Client: My target is phosphoglycolate phosphatase from Pasteurellaceae, possibly just one domain of it: MKAIYIFDFDGTLADTLPLAFMCFRETFLKFNGELLSNLEIEQHFGGSEQAIIEKVVKGSPEQKQQAVEFFYQLYQANHSLYADCPEKIRTMLSKLKQKGKKIAVFTGKGRRSLDYSLTALGLTDYFDLTVSDDDIEHSKPAPDGLLKILDHFELTSEQAIYFGDSQADVISGQQANVETIKIEWISNPTSQVIIKE

The starting nanobody is: QVQLQESGGGLVQAGGSLRLSCAASGSIYKVLVMGWYRQAPGKQRELVAHSVNPGYPYYADSVKGRFTISRDNAKNTVYLQMNSLKPEDTAVYYCNAEVKLRSGVIEDYWGQGTQVTVSS

Here is the predicted structure of the unmutated complex.
Amino acid sequence: MKAIYIFDFDGTLADTLPLAFMCFRETFLKFNGELLSNLEIEQHFGGSEQAIIEKVVKGSPEQKQQAVEFFYQLYQANHSLYADCPEKIRTMLSKLKQKGKKIAVFTGKGRRSLDYSLTALGLTDYFDLTVSDDDIEHSKPAPDGLLKILDHFELTSEQAIYFGDSQADVISGQQANVETIKIEWISNPTSQVIIKE
Amino acid sequence: QVQLQESGGGLVQAGGSLRLSCAASGSIYKVLVMGWYRQAPGKQRELVAHSVNPGYPYYADSVKGRFTISRDNAKNTVYLQMNSLKPEDTAVYYCNAEVKLRSGVIEDYWGQGTQVTVSS
């Protein structure tokens, strides 16, 4: 019987990847003059949005900081147009909350974008803890965020289950000894949200 | 499901002006990005300008200060005001739009293109 349910955010709980890709595309176009495809952008994933921008954007630290600010301003301004949380996900979170389960997020997002998304989608109150990439030392696929969540609640890895949509999530769960399920809740609209207890 | 229709191309002398327009129609919830690409014979297609809503317009270095992009969101129409035209601006200009459909899906669409010819 699981005491805590841990979720990735982008592509797992919310359809926010189109927003992130648009923000990266526009940022790299403005600051590097390079129009990148989603596949090319995805090759840079690893770490927070700030870490990715600082790695990819050419120029001074000041120009990199300006790019980070531009990214987050675009993210916040365009959230309602590009992103959504399907009702099946909201229903699942409500059922877990009604059963008295702990619910947490472990995401590769930065704190700023995570908080913007939680507010814009009305999801803030579902979670007992949220862990962004800015809250840990080593990004996915390292297990740091899962271990931080377990430590916070004083729970063992056997009492937790982790849901994510990427291979990085699977590897992170394996390294934390947490049962991990790779899901397609967002990518497959007909998929069912089934949570084993 | 979505069609883009360009207009306003033609022949103009160097130093002249043209205004391109592109209207999106079909099963549209919201037009997110609208912009212009161009392709000269024997060259790769290049981004000229685009407008993100809300956001900042982007211009290629070769057209900054000469071209202005604008939108009429009520008509799902984008415009490109092209001033101080040079022979190097001669190309087929393509409208591009990123559209959120009524289904909720986000997709890219292209127009068929309009010829701009700048004589020296």

How does it sit on the target?

Consultant: The structures and binding effects here are all computed predictions, not measurements. Numbering runs sequentially along each chain, without an antibody scheme.

The nanobody covers a mostly helical surface. In CDR1, K30 lies against target L81 and L32 against target Y82. In CDR2, H50 hydrogen-bonds to target E26, while V52, P54, Y56 and Y58 rest on target E26, A77, F70 and L29, respectively. In CDR3, E98 forms a salt bridge with target R25, and K100 hydrogen-bonds to the backbone of target L81. Framework residues Y37 and L47 meet target L35 and L29.

Client: What happens in the first trial, I106→V in CDR3?

Consultant: Predicted affinity is lower. The isoleucine grazes target P18 and Y82, whereas valine, a carbon shorter, keeps no steady contact. Even that marginal reach may be useful. The starting sequence remains the working design.

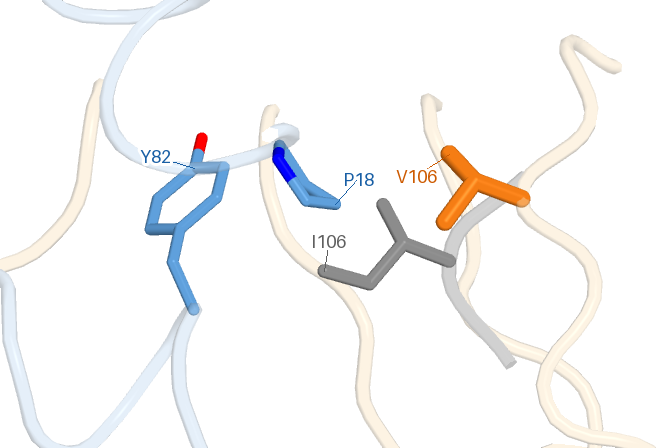
I106→V, with the old side chain in gray, the new one in orange, and target P18 and Y82 in blue. The close-ups each come from a single predicted structure, whose polar contacts are dashed; only those that persist from model to model count as bonds in the text.

Client: And V33→T in CDR1?

Consultant: This mutation is predicted to be neutral. Valine only brushes target R25 and Y82, while the similarly sized threonine hydrogen-bonds to both, and binder I106 settles against target P18. The new bonds may only repay the cost of taking a hydroxyl out of water. V33 stays.

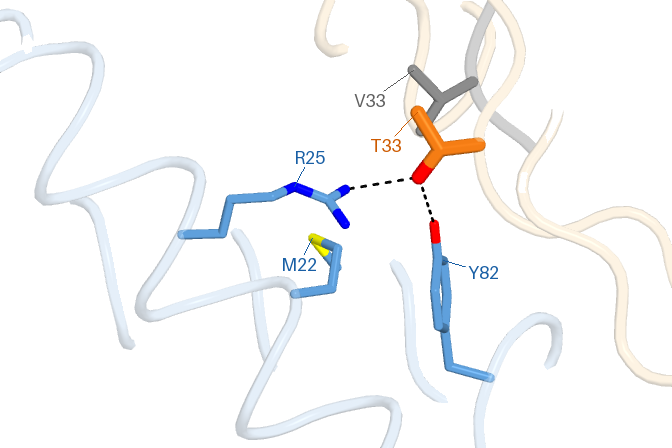
V33→T with target M22, R25 and Y82.

Client: What about N53→V in CDR2?

Consultant: Computed binding goes down, so the mutation is dropped. Both residues make only glancing contact with target N78 and L81, which leaves the loss unexplained.

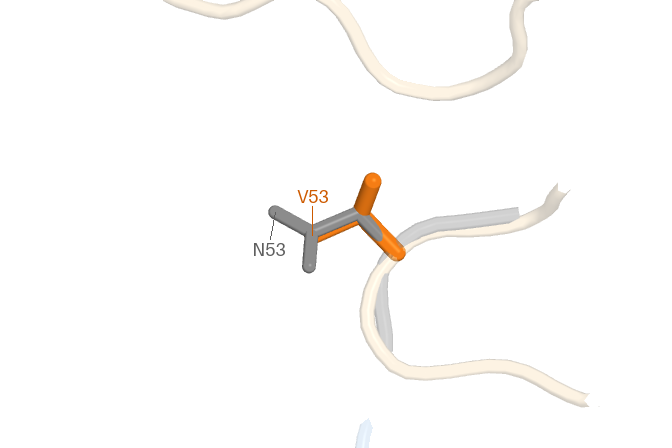
N53→V, with no target residue near enough to be drawn.

Client: How does G55→Y, in the same loop, fare?

Consultant: It is predicted to be deleterious. Glycine lightly touches target L74, but tyrosine finds no lasting partner despite its size. The loop may need glycine's compactness or backbone freedom, and the working design keeps it.

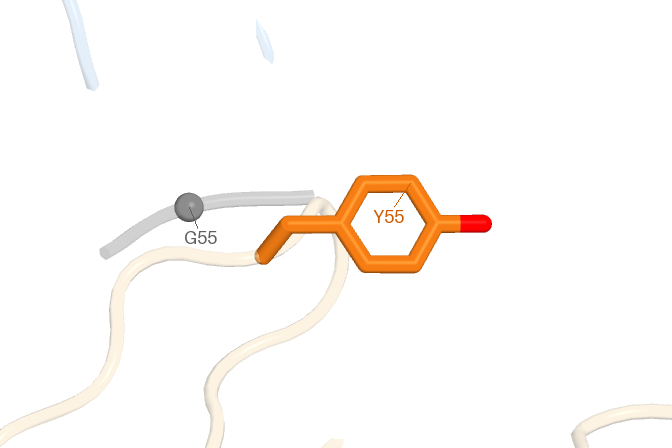
G55→Y, with the old binder laid onto the new pose and no target residue close enough to show.

Client: Next door, what does Y56→K do?

Consultant: Predicted affinity is far lower. Tyrosine lies against target F70, and with lysine the nanobody cannot be placed reliably. Trading an aromatic face for a flexible, charged chain probably removes important packing. Y56 stays.

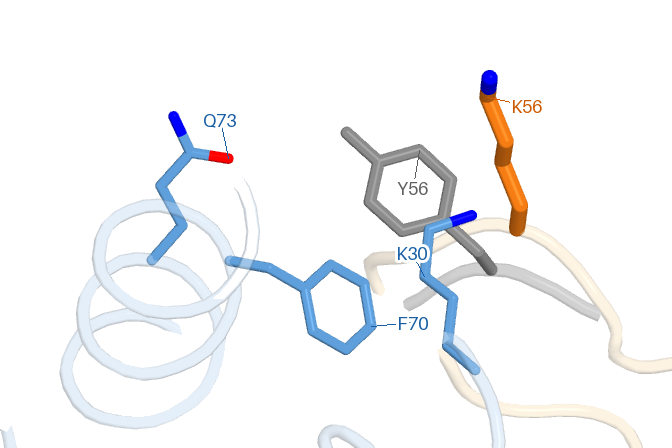
Y56→K laid onto the earlier design's pose, with target K30, F70 and Q73.

Client: Back at position 53, what about N53→S?

Consultant: Computed binding goes up. Where asparagine skims target N78 and L81, serine hydrogen-bonds to N78, and binder I106 also comes to rest on target P18. A short polar side chain seems to put its bonding group at a suitable distance, while valine has no such group. S53 joins the working design.

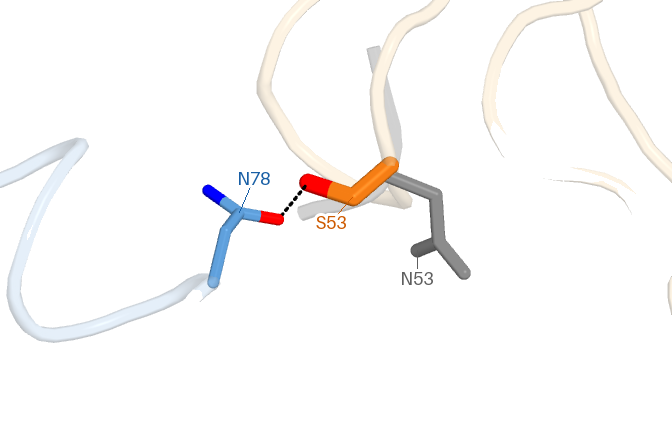
N53→S beside target N78.

Client: What does L32→F in CDR1 do on that background?

Consultant: It is predicted to be beneficial and is carried forward. Leucine sits against target L81 and Y82, while phenylalanine keeps Y82 and exchanges L81 for P18. Its broad ring plausibly suits the proline and tyrosine rings, both common partners for aromatic side chains.

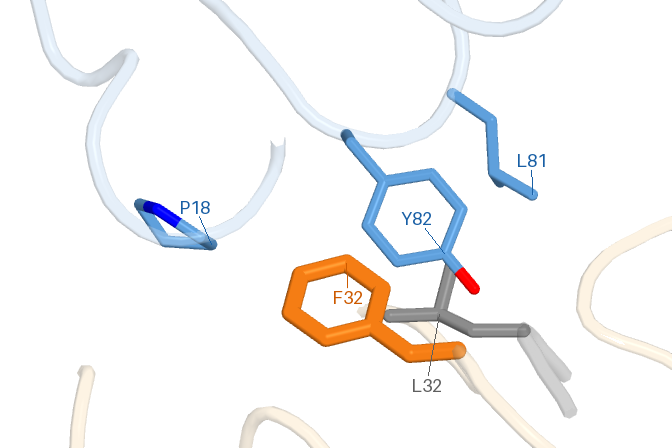
L32→F with target P18, L81 and Y82.

Client: How does I106→V behave with S53 and F32 present?

Consultant: This time predicted affinity is about the same, and I106 is retained. Isoleucine leans on target P18, which valine scarcely reaches. Binder F32 now also covers P18 and might make the shortening tolerable, though the trial doesn't separate its influence from that of S53.

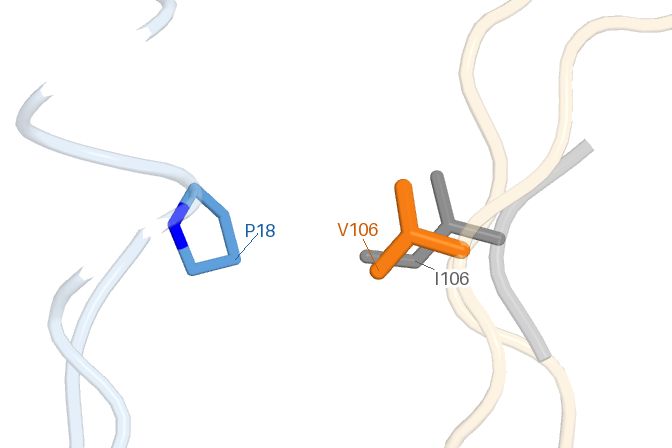
I106→V beside target P18.

Client: And Y56→T in CDR2?

Consultant: Computed binding falls sharply, so tyrosine stays. In the working design it lies across target L74 and A77, and the threonine variant has no dependable pose. A small, branched side chain probably cannot span that nonpolar patch.

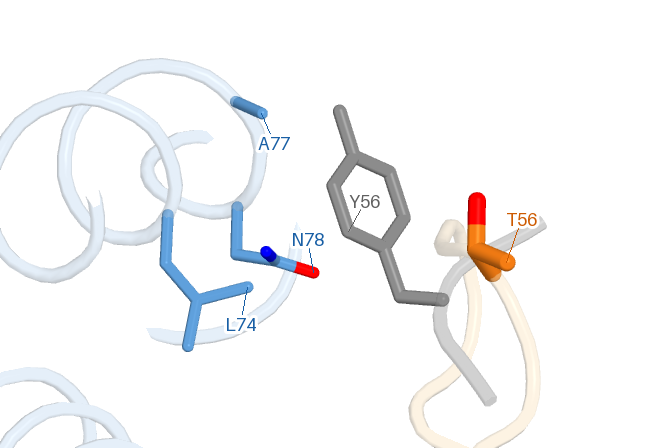
Y56→T with target L74, A77 and N78.

Client: What comes of H50→M, also in CDR2?

Consultant: That is predicted to be strongly deleterious. Histidine both presses against target E26 and hydrogen-bonds to it. Methionine's side chain cannot donate that bond, which may be why no convincing binding arrangement emerges. H50 is kept.

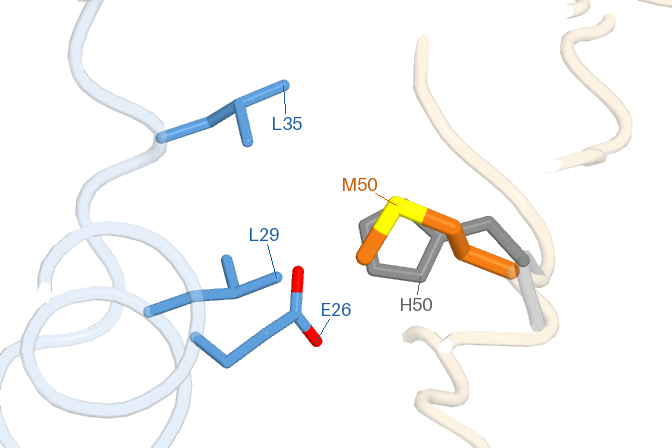
H50→M laid onto the earlier design's pose, with target E26, L29 and L35.

Client: How about E98→Y in CDR3?

Consultant: Predicted affinity is much lower, and the mutation is set aside. Glutamate pairs with the positive charge of target R25, while the variant's placement is uncertain. Bulky, uncharged tyrosine cannot reproduce the salt bridge, a likely cause of the loss.

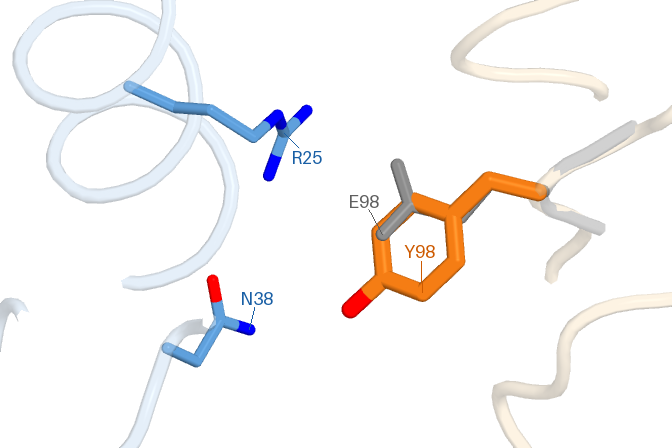
E98→Y laid onto the earlier design's pose, with target R25 and N38.

Client: What does F32→K do in CDR1?

Consultant: Computed binding goes down steeply. Phenylalanine nestles against target P18 and Y82, but lysine yields no trustworthy pose. Losing the ring and bringing a charge to this largely nonpolar spot could both contribute. F32 remains.

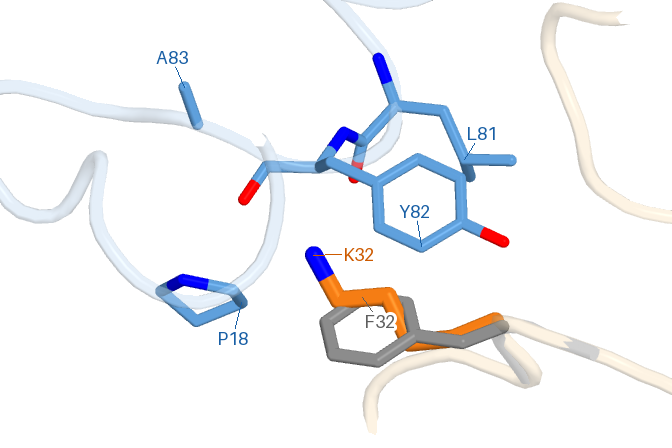
F32→K laid onto the earlier design's pose, with target P18, L81, Y82 and A83.

Client: And Y56→L in CDR2?

Consultant: It is predicted to be highly deleterious and is not adopted. Tyrosine's fit against target L74 and A77 gives way to an unresolved binding mode. Since leucine is nonpolar, hydrophobicity alone appears insufficient, and the ring's shape or reach may matter.

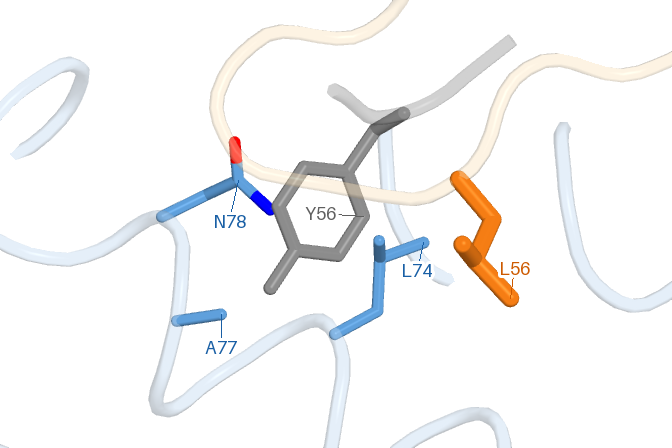
Y56→L with target L74, A77 and N78.

Client: What about F32→H in CDR1?

Consultant: The mutation is predicted to be neutral. Histidine holds on to target Y82 but gives up P18. Meanwhile, binder K30 moves its hydrogen bond from the backbone of target L81 to that of S80, and the backbone of binder V33 bonds to target Y82. A flat ring, perhaps helped by these adjustments, seems to serve where lysine does not. The working design keeps F32.

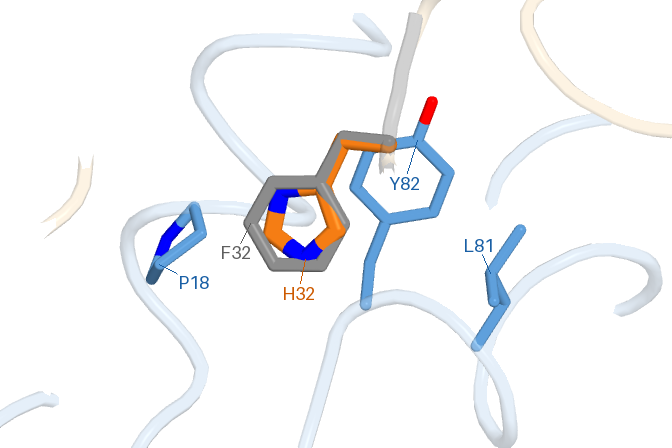
F32→H with target P18, L81 and Y82.

Client: How does Y56→R in CDR2 turn out?

Consultant: Predicted affinity is far lower, so Y56 stays. Tyrosine covers target L74 and A77, whereas the arginine variant cannot be positioned with confidence. Arginine is long and has a flat tip, but its charge and flexibility probably suit this surface poorly.

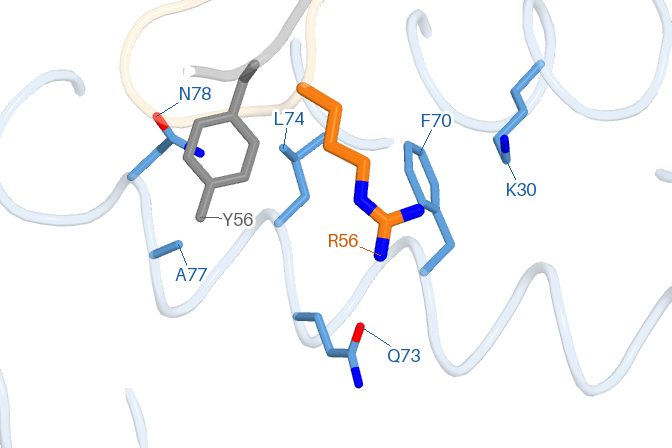
Y56→R laid onto the earlier design's pose, with target K30, F70, Q73, L74, A77 and N78.

Client: Which design is best overall?

Consultant: The one carrying N53→S and L32→F, with a confidently modelled interface and much higher predicted affinity than the start: QVQLQESGGGLVQAGGSLRLSCAASGSIYKVFVMGWYRQAPGKQRELVAHSVSPGYPYYADSVKGRFTISRDNAKNTVYLQMNSLKPEDTAVYYCNAEVKLRSGVIEDYWGQGTQVTVSS

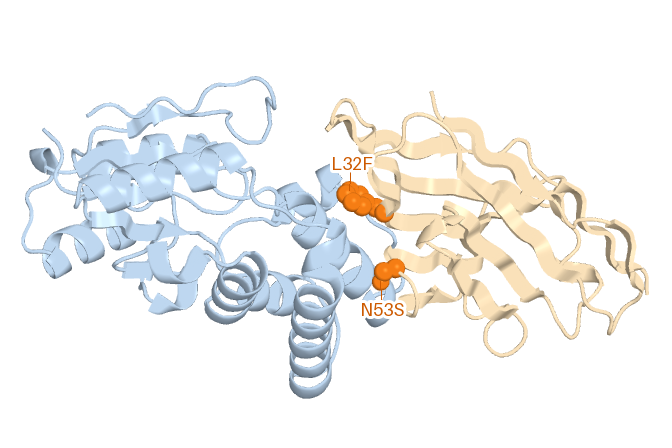
The whole final complex, with the target pale blue, the binder pale orange, and the side chains from L32→F and N53→S as orange spheres.

Client: So what does this target want from a binder?

Consultant: The predictions favor rings at two binder positions. One is tyrosine at 56, against target L74 and A77. The other is phenylalanine at 32, against target P18 and Y82, with histidine about as good. They also favor matched polar partners: serine at 53 for target N78, histidine at 50 for target E26, and glutamate at 98 for target R25.

Binder K30, V52, Y58 and K100 complete the modelled interface, the last through a salt bridge to target D15, but their preferences are untested. Isoleucine is the safer choice at 106, where tolerance for valine depends on the background, and extra hydrogen bonds at 33 bring no computed gain.

The predictions argue against lysine, arginine, threonine or leucine at 56, lysine at 32, methionine at 50, valine at 53, and tyrosine at 55 or 98.